# Substitutions in a nanobody against Entamoeba proteasome assembly chaperone 3

Target, proteasome assembly chaperone 3 from Entamoeba: MASTKPSYSLIKGTEKQYTITTTISSDHLINVSITQYSDTQTMLICLSDCGCFSQWVVCTQTSTELRFGKSNSQNPFPTALSRQLFSLLGGVETLIVAIGIRNPSPEKLKLIASSIQRVLSSALHDISQQLPHLN

Starting nanobody, numbered sequentially along the chain: QVQLVESGGGLVQPGGSLRLSCAASGFTFSDYMMYWVRQPPGKGLEWVSGISVNSELQIYADSVEGRFTIIRDNDKKMVYLQMTSLKTEDTAVYYCAKGSGPGEILGFGYEGQGTQVTVSS

Every structure and binding outcome described here comes from computation, not from experiment.

## 1. L57P

With L57P, in the binder's CDR2 loop, predicted affinity decreases. Leucine rests against target Leu88, whereas proline meets target Ser87, Leu89 and Gly90. In CDR3, binder Pro102 also loses target Gln41. The compact proline ring is probably a poor replacement for a projecting hydrophobic side chain. The starting design remains the parent.

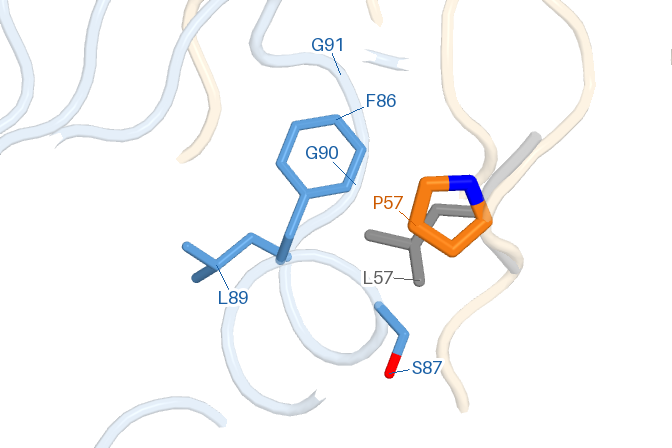
L57P near target Ser87, Leu89 and Gly90, with the old binder laid onto the new pose (old side chain gray, new orange, target blue). Each close-up shows one of several predicted models, with close polar atoms joined by dashes; a bond that most other predictions lack is treated as absent in the text.

## 2. Q58R+S100K+E104V

The combination Q58R+S100K+E104V is computed to be favorable. In CDR3, binder Glu104 touches target Gln36 and hydrogen-bonds to target Ser38; valine gives up the bond but lies against both residues. Binder Arg58 grazes target Gln117, where glutamine has no lasting contact, and position 100 has no steady partner before or after.

Binder Leu106 also gains target Leu120 and Leu124. Removing a charge from the interface may let the loop settle against this hydrophobic surface, although no substitution can be credited alone. This design becomes the parent.

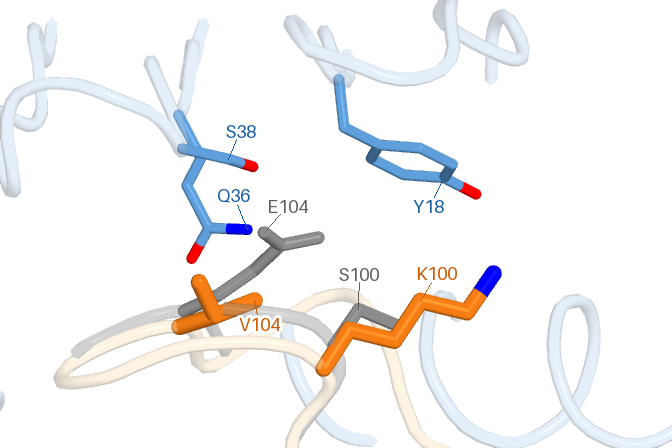
E104V and S100K, shown with target Tyr18, Gln36 and Ser38.

## 3. Y35R+V53I

After Y35R+V53I, predicted affinity falls sharply, and the binder can no longer be placed reliably. In the parent, binder Tyr35, at the end of CDR1, lies against target Leu124, while binder Val53 brushes target Gly90 and Gly91. A charge beside the target leucine is a plausible cause, but the larger isoleucine may contribute. Neither substitution is kept.

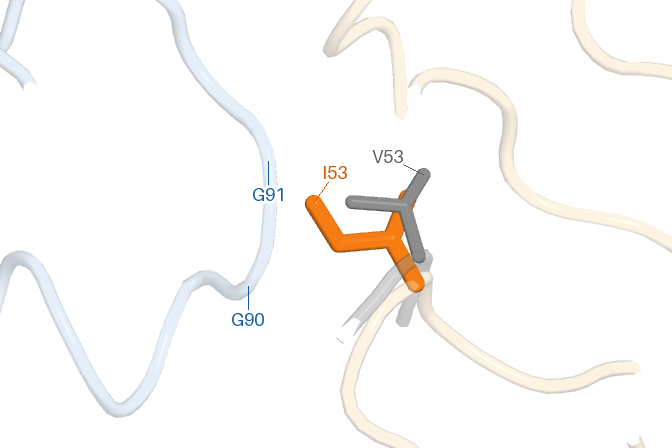
V53I beside target Gly90 and Gly91.

## 4. G101S

G101S leaves predicted affinity essentially unchanged. This CDR3 glycine has no steady target contact, and serine only skims target Ser38. Binder Leu106 picks up target Ala123 without evident benefit. There appears to be room for a small side chain here, but the parent keeps its glycine.

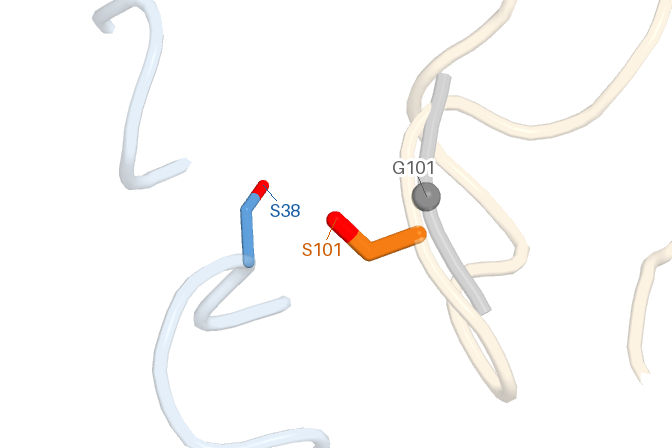
G101S beside target Ser38.

## 5. N54T+L57V+L106Y

With N54T+L57V+L106Y, computed binding goes down steeply, and no dependable complex emerges. The parent's Leu106 sits among target Tyr18, Ile20, Gln36, Leu120, Leu124 and Ile127, a largely hydrophobic site between strands and helix. Tyrosine may be too long and polar for it.

In CDR2, valine shortens binder Leu57, which reaches target Leu88 and Gln117, and threonine replaces an asparagine lightly touching target Ser87 and Gly90. These effects cannot be separated, and the parent stands.

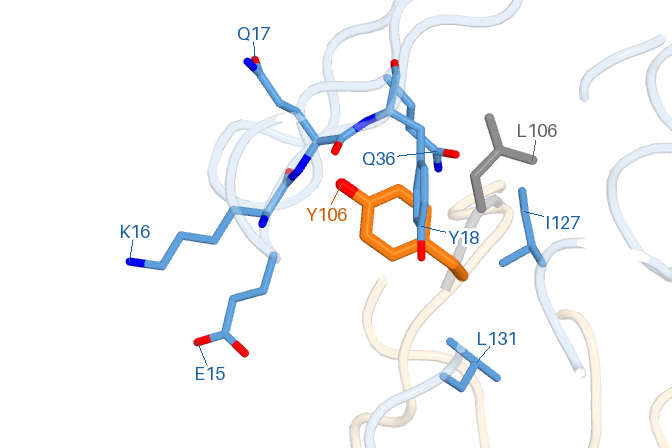
L106Y among target residues including Tyr18, Gln36, Ile127 and Leu131.

## 6. I59A

I59A is computed to be strongly unfavorable, leaving the binding arrangement uncertain. Binder Ile59, on the strand leaving CDR2, contacts Leu124 on a target helix. Alanine removes most of that side chain and presumably leaves the leucine less well covered. As the only change in this design, it shows how much the prediction depends on Ile59, which is retained.

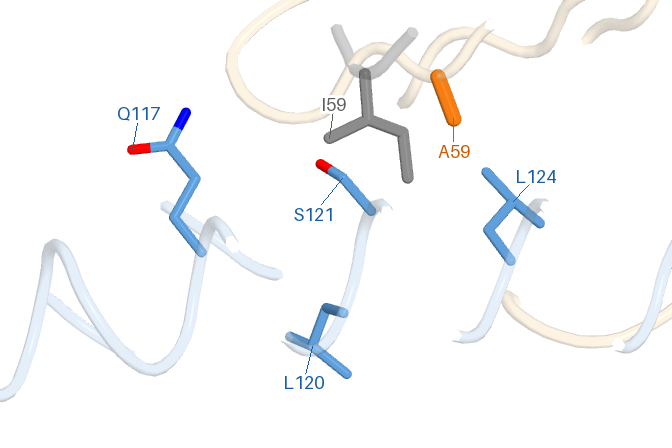
I59A facing target Gln117, Leu120, Ser121 and Leu124.

## 7. V53G+P102V+I105L

For V53G+P102V+I105L, predicted affinity decreases greatly. Glycine at binder position 53 loses the light contact with target Gly90 and Gly91. Binder Val102 presses against target Gln41 and Gly91, where proline only grazes Gln41.

The parent's Ile105 contacts target Met43 and Leu89, with a backbone hydrogen bond to target Gln36. Leucine instead bonds backbone to backbone with target Tyr18 and meets target Ile20, Ile34, Gln36 and Met43. The binder shifts: its Val104 leaves target Gln36 and Ser38, and its Leu106 leaves target Leu120. The new contacts apparently fail to compensate, and the design is dropped.

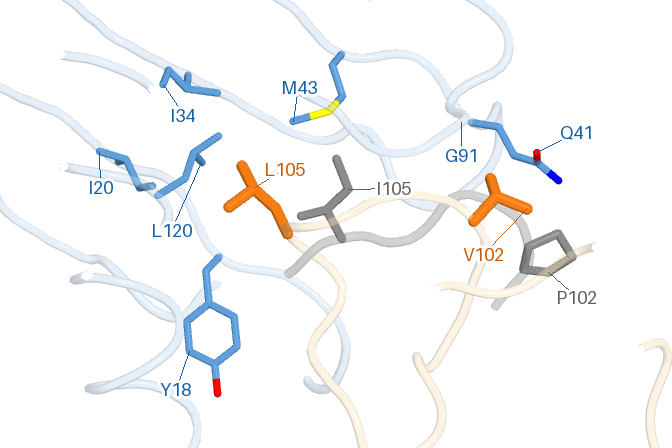
I105L and P102V with target Tyr18, Ile20, Ile34, Gln41, Met43 and Gly91.

## 8. L57V+G107P

With L57V+G107P, predicted affinity falls far below the parent's, and the modelled placement is unreliable. Valine may not span the distance from binder position 57 to target Leu88 and Gln117. Binder Gly107 makes only glancing contact with target Ile127, but proline would restrict the backbone next to binder Leu106. Either change could be responsible, and neither is carried forward.

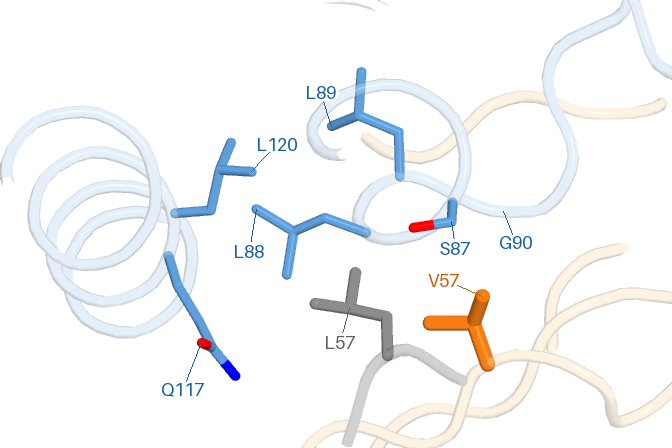
L57V near target Leu88, Gln117 and Leu120.

## 9. V53L+I59N

The pair V53L+I59N is computed to be highly unfavorable, with no well-defined complex. Asparagine puts a polar amide where binder Ile59 meets target Leu124. Together with design 6, this suggests a need for nonpolar bulk there, though leucine at binder position 53 might also crowd target Gly90 and Gly91. The parent is unchanged.

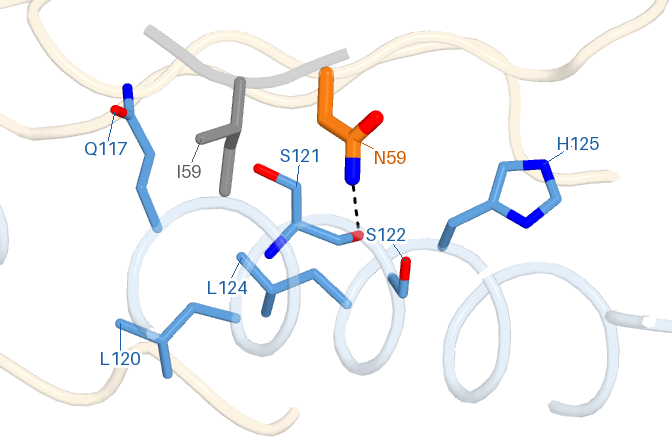
I59N facing target Gln117, Ser121, Leu124 and His125.

## 10. S52N

With S52N, predicted affinity rises. Binder Ser52, in CDR2, simply rests against target Gly90, whereas asparagine hydrogen-bonds to the backbone of target Leu88 and Gly90. Binder Leu57 also gains target Leu120.

Here a target helix ends and turns into a loop. Such places often expose unpaired backbone groups, which the longer amide side chain seems able to reach. This design becomes the parent.

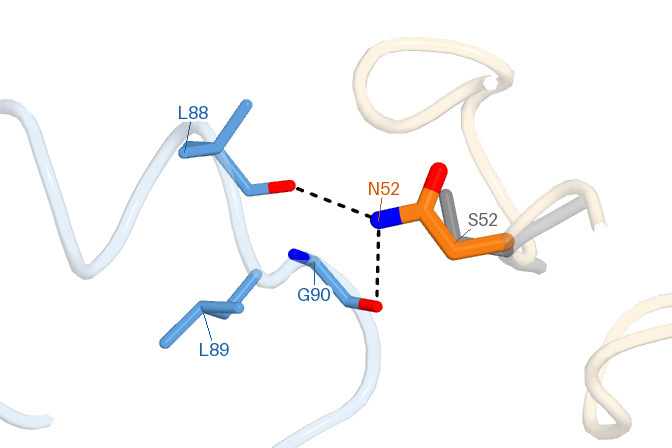
S52N beside target Leu88, Leu89 and Gly90.

## 11. V104S+G107S

After V104S+G107S, computed binding goes down markedly. Binder position 104 trades target Ser38 for Thr40, and the faint contact of binder position 107 moves from target Ile127 to Gln36. Some contacts appear elsewhere, including a bond from binder Asn52 to the backbone of target Leu89, but binder Leu57 loses target Leu120 and binder Tyr110 loses target Leu134.

The serines may reshape CDR3, although the contacts do not clearly explain so large a loss. Both are discarded.

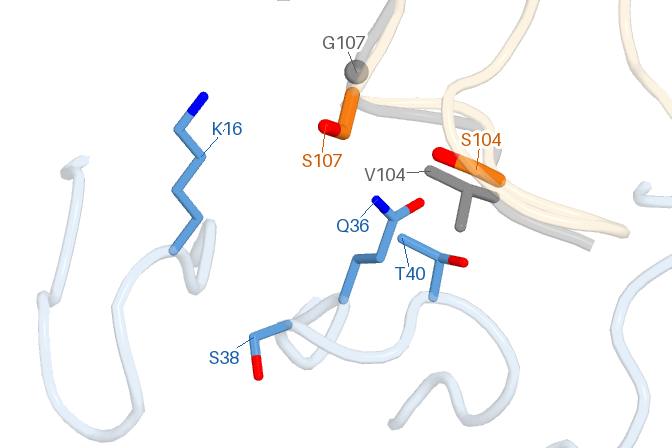
V104S and G107S with target Lys16, Gln36, Ser38 and Thr40.

## 12. L106R

L106R causes a large decrease in predicted affinity, and the binder finds no trustworthy placement. The parent's Leu106 contacts target Tyr18, Gln36, Leu120, Leu124 and Ile127, while its backbone bonds to that glutamine. Arginine would bring a long, charged group into mostly nonpolar surroundings. As with tyrosine in design 5, a bigger and more polar residue seems to fit poorly. Leucine stays.

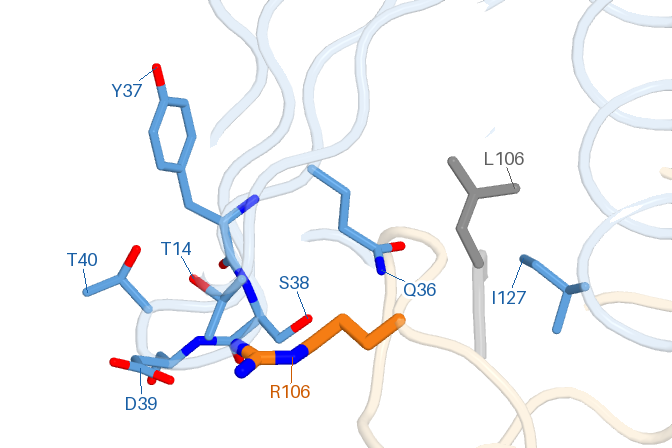
L106R laid onto the earlier design's pose, near target Gln36, Ser38, Asp39 and Ile127.

## 13. L57S+I105L

With L57S+I105L, predicted affinity falls steeply. Serine at binder position 57 exchanges leucine's packing against target Leu88, Gln117 and Leu120 for hydrogen bonds to the backbone of target Ser87 and Leu88. Binder Leu105 keeps most of isoleucine's contacts but swaps target Val92 for Leu124.

The binder shifts, its Asn52 losing the bond to target Leu88 and its Tyr35 parting from target Leu124. Both designs containing I105L move, hinting that isoleucine's shape helps seat CDR3, though neither isolates it. The parent is retained.

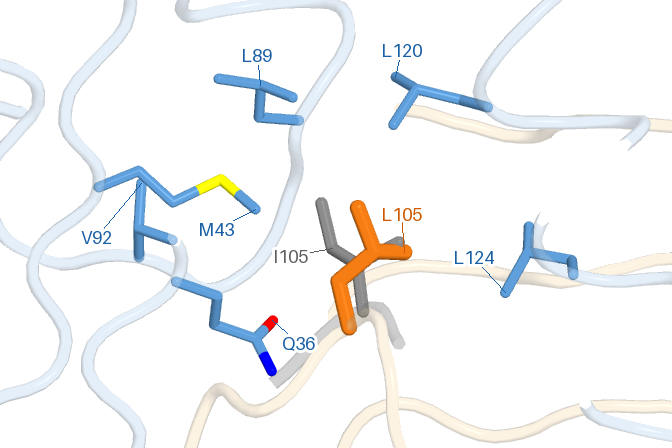
I105L among target Gln36, Met43, Leu89, Val92, Leu120 and Leu124.

## 14. N54D+V104L

N54D+V104L is computed to be very unfavorable, and the geometry of the complex is uncertain. Binder Asn54 lightly touches target Ser87 and Gly90, where aspartate's charge could be repelled by carbonyls at the helix end. Leucine may also be too bulky where binder Val104 meets target Ser38. The cause is unresolved, and neither substitution is kept.

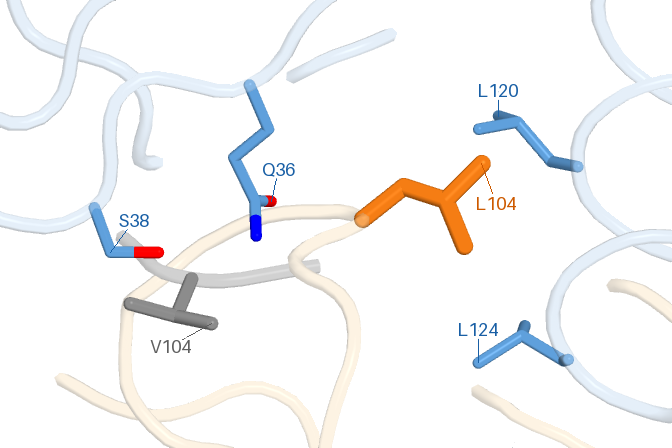
V104L laid onto the earlier design's pose, with target Gln36, Ser38, Leu120 and Leu124.

## 15. E56K+Y110H

With E56K+Y110H, computed binding goes up. In CDR2, binder Glu56 leans on target Leu88, whereas lysine hydrogen-bonds to target Ser87. At the end of CDR3, binder Tyr110 touches target Leu134, but histidine has no steady partner. Binder Ile105 gains target Leu120.

The lysine bond is a plausible source of the gain, although the substitutions are not tested separately. This design becomes the parent.

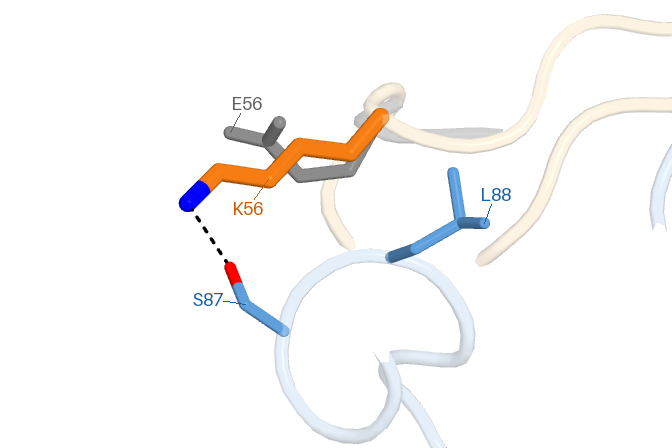
E56K beside target Ser87 and Leu88.

## 16. L57S+R58H+V104S

For L57S+R58H+V104S, predicted affinity decreases sharply, and no reliable complex is modelled. In the parent, Leu57 contacts target Leu88, Gln117 and Leu120, Arg58 brushes target Gln117, and Val104 meets target Gln36 and Ser38. Both serines remove nonpolar surface and appear in earlier unfavorable designs, so lost packing is a likely cause, though histidine may contribute. The parent stands.

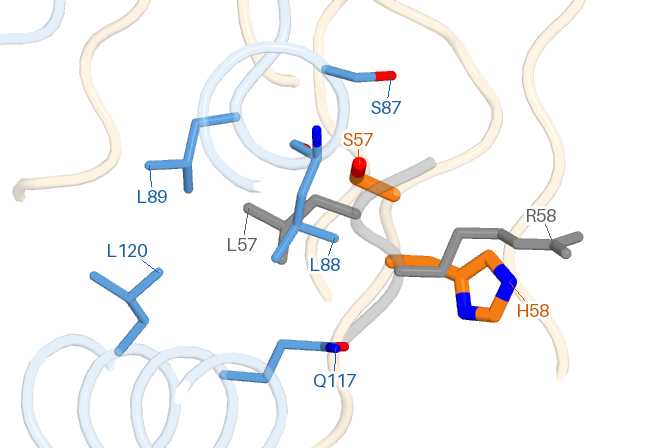
L57S and R58H laid onto the earlier design's pose, near target Leu88, Gln117 and Leu120.

## The final design and what the target favors

The best design overall is design 15, carrying S52N+E56K+Q58R+S100K+E104V+Y110H. Its predicted affinity is far above that of the starting nanobody, and its interface is modelled with confidence.

Final sequence: QVQLVESGGGLVQPGGSLRLSCAASGFTFSDYMMYWVRQPPGKGLEWVSGINVNSKLRIYADSVEGRFTIIRDNDKKMVYLQMTSLKTEDTAVYYCAKGKGPGVILGFGHEGQGTQVTVSS

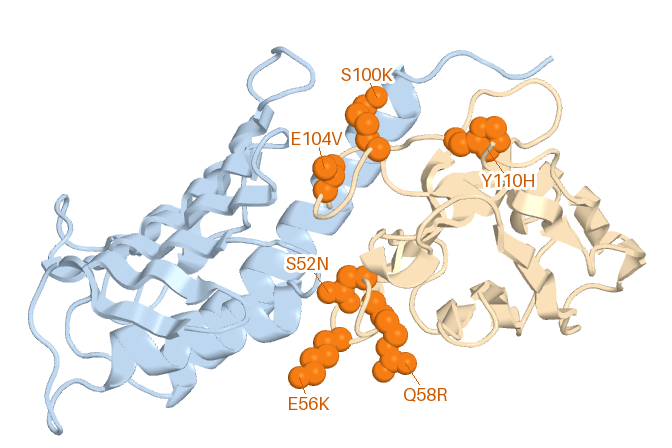
The whole final complex, with the target pale blue, the binder pale orange and side chains that differ from the start as orange spheres.

The predictions favor a hydrophobic CDR3 segment lodged between the target's strands and helices. Binder Ile105 meets target Met43, Leu89, Val92 and Leu120, binder Leu106 bridges from target Tyr18 to Leu124, and both bond through their backbones to target Gln36. Valine at 104 and glycine at 107 flank them in the best design. Along the target helices, the predictions favor full-sized aliphatic residues at binder positions 57 and 59, while binder Tyr35, Trp47 and Phe108 surround target Leu124 with aromatic rings.

Around target Ser87 to Gly90, hydrogen-bonding CDR2 side chains are favored: most clearly Asn52, accompanied by Asn54 and Lys56.

In the binder, single substitutions argue against proline at 57, alanine at 59 and arginine at 106. Evidence from combinations, which is less specific, also discourages arginine at 35, replacing Val53, aspartate at 54, shortening Leu57, serine or leucine at 104, leucine at 105 and replacing Gly107.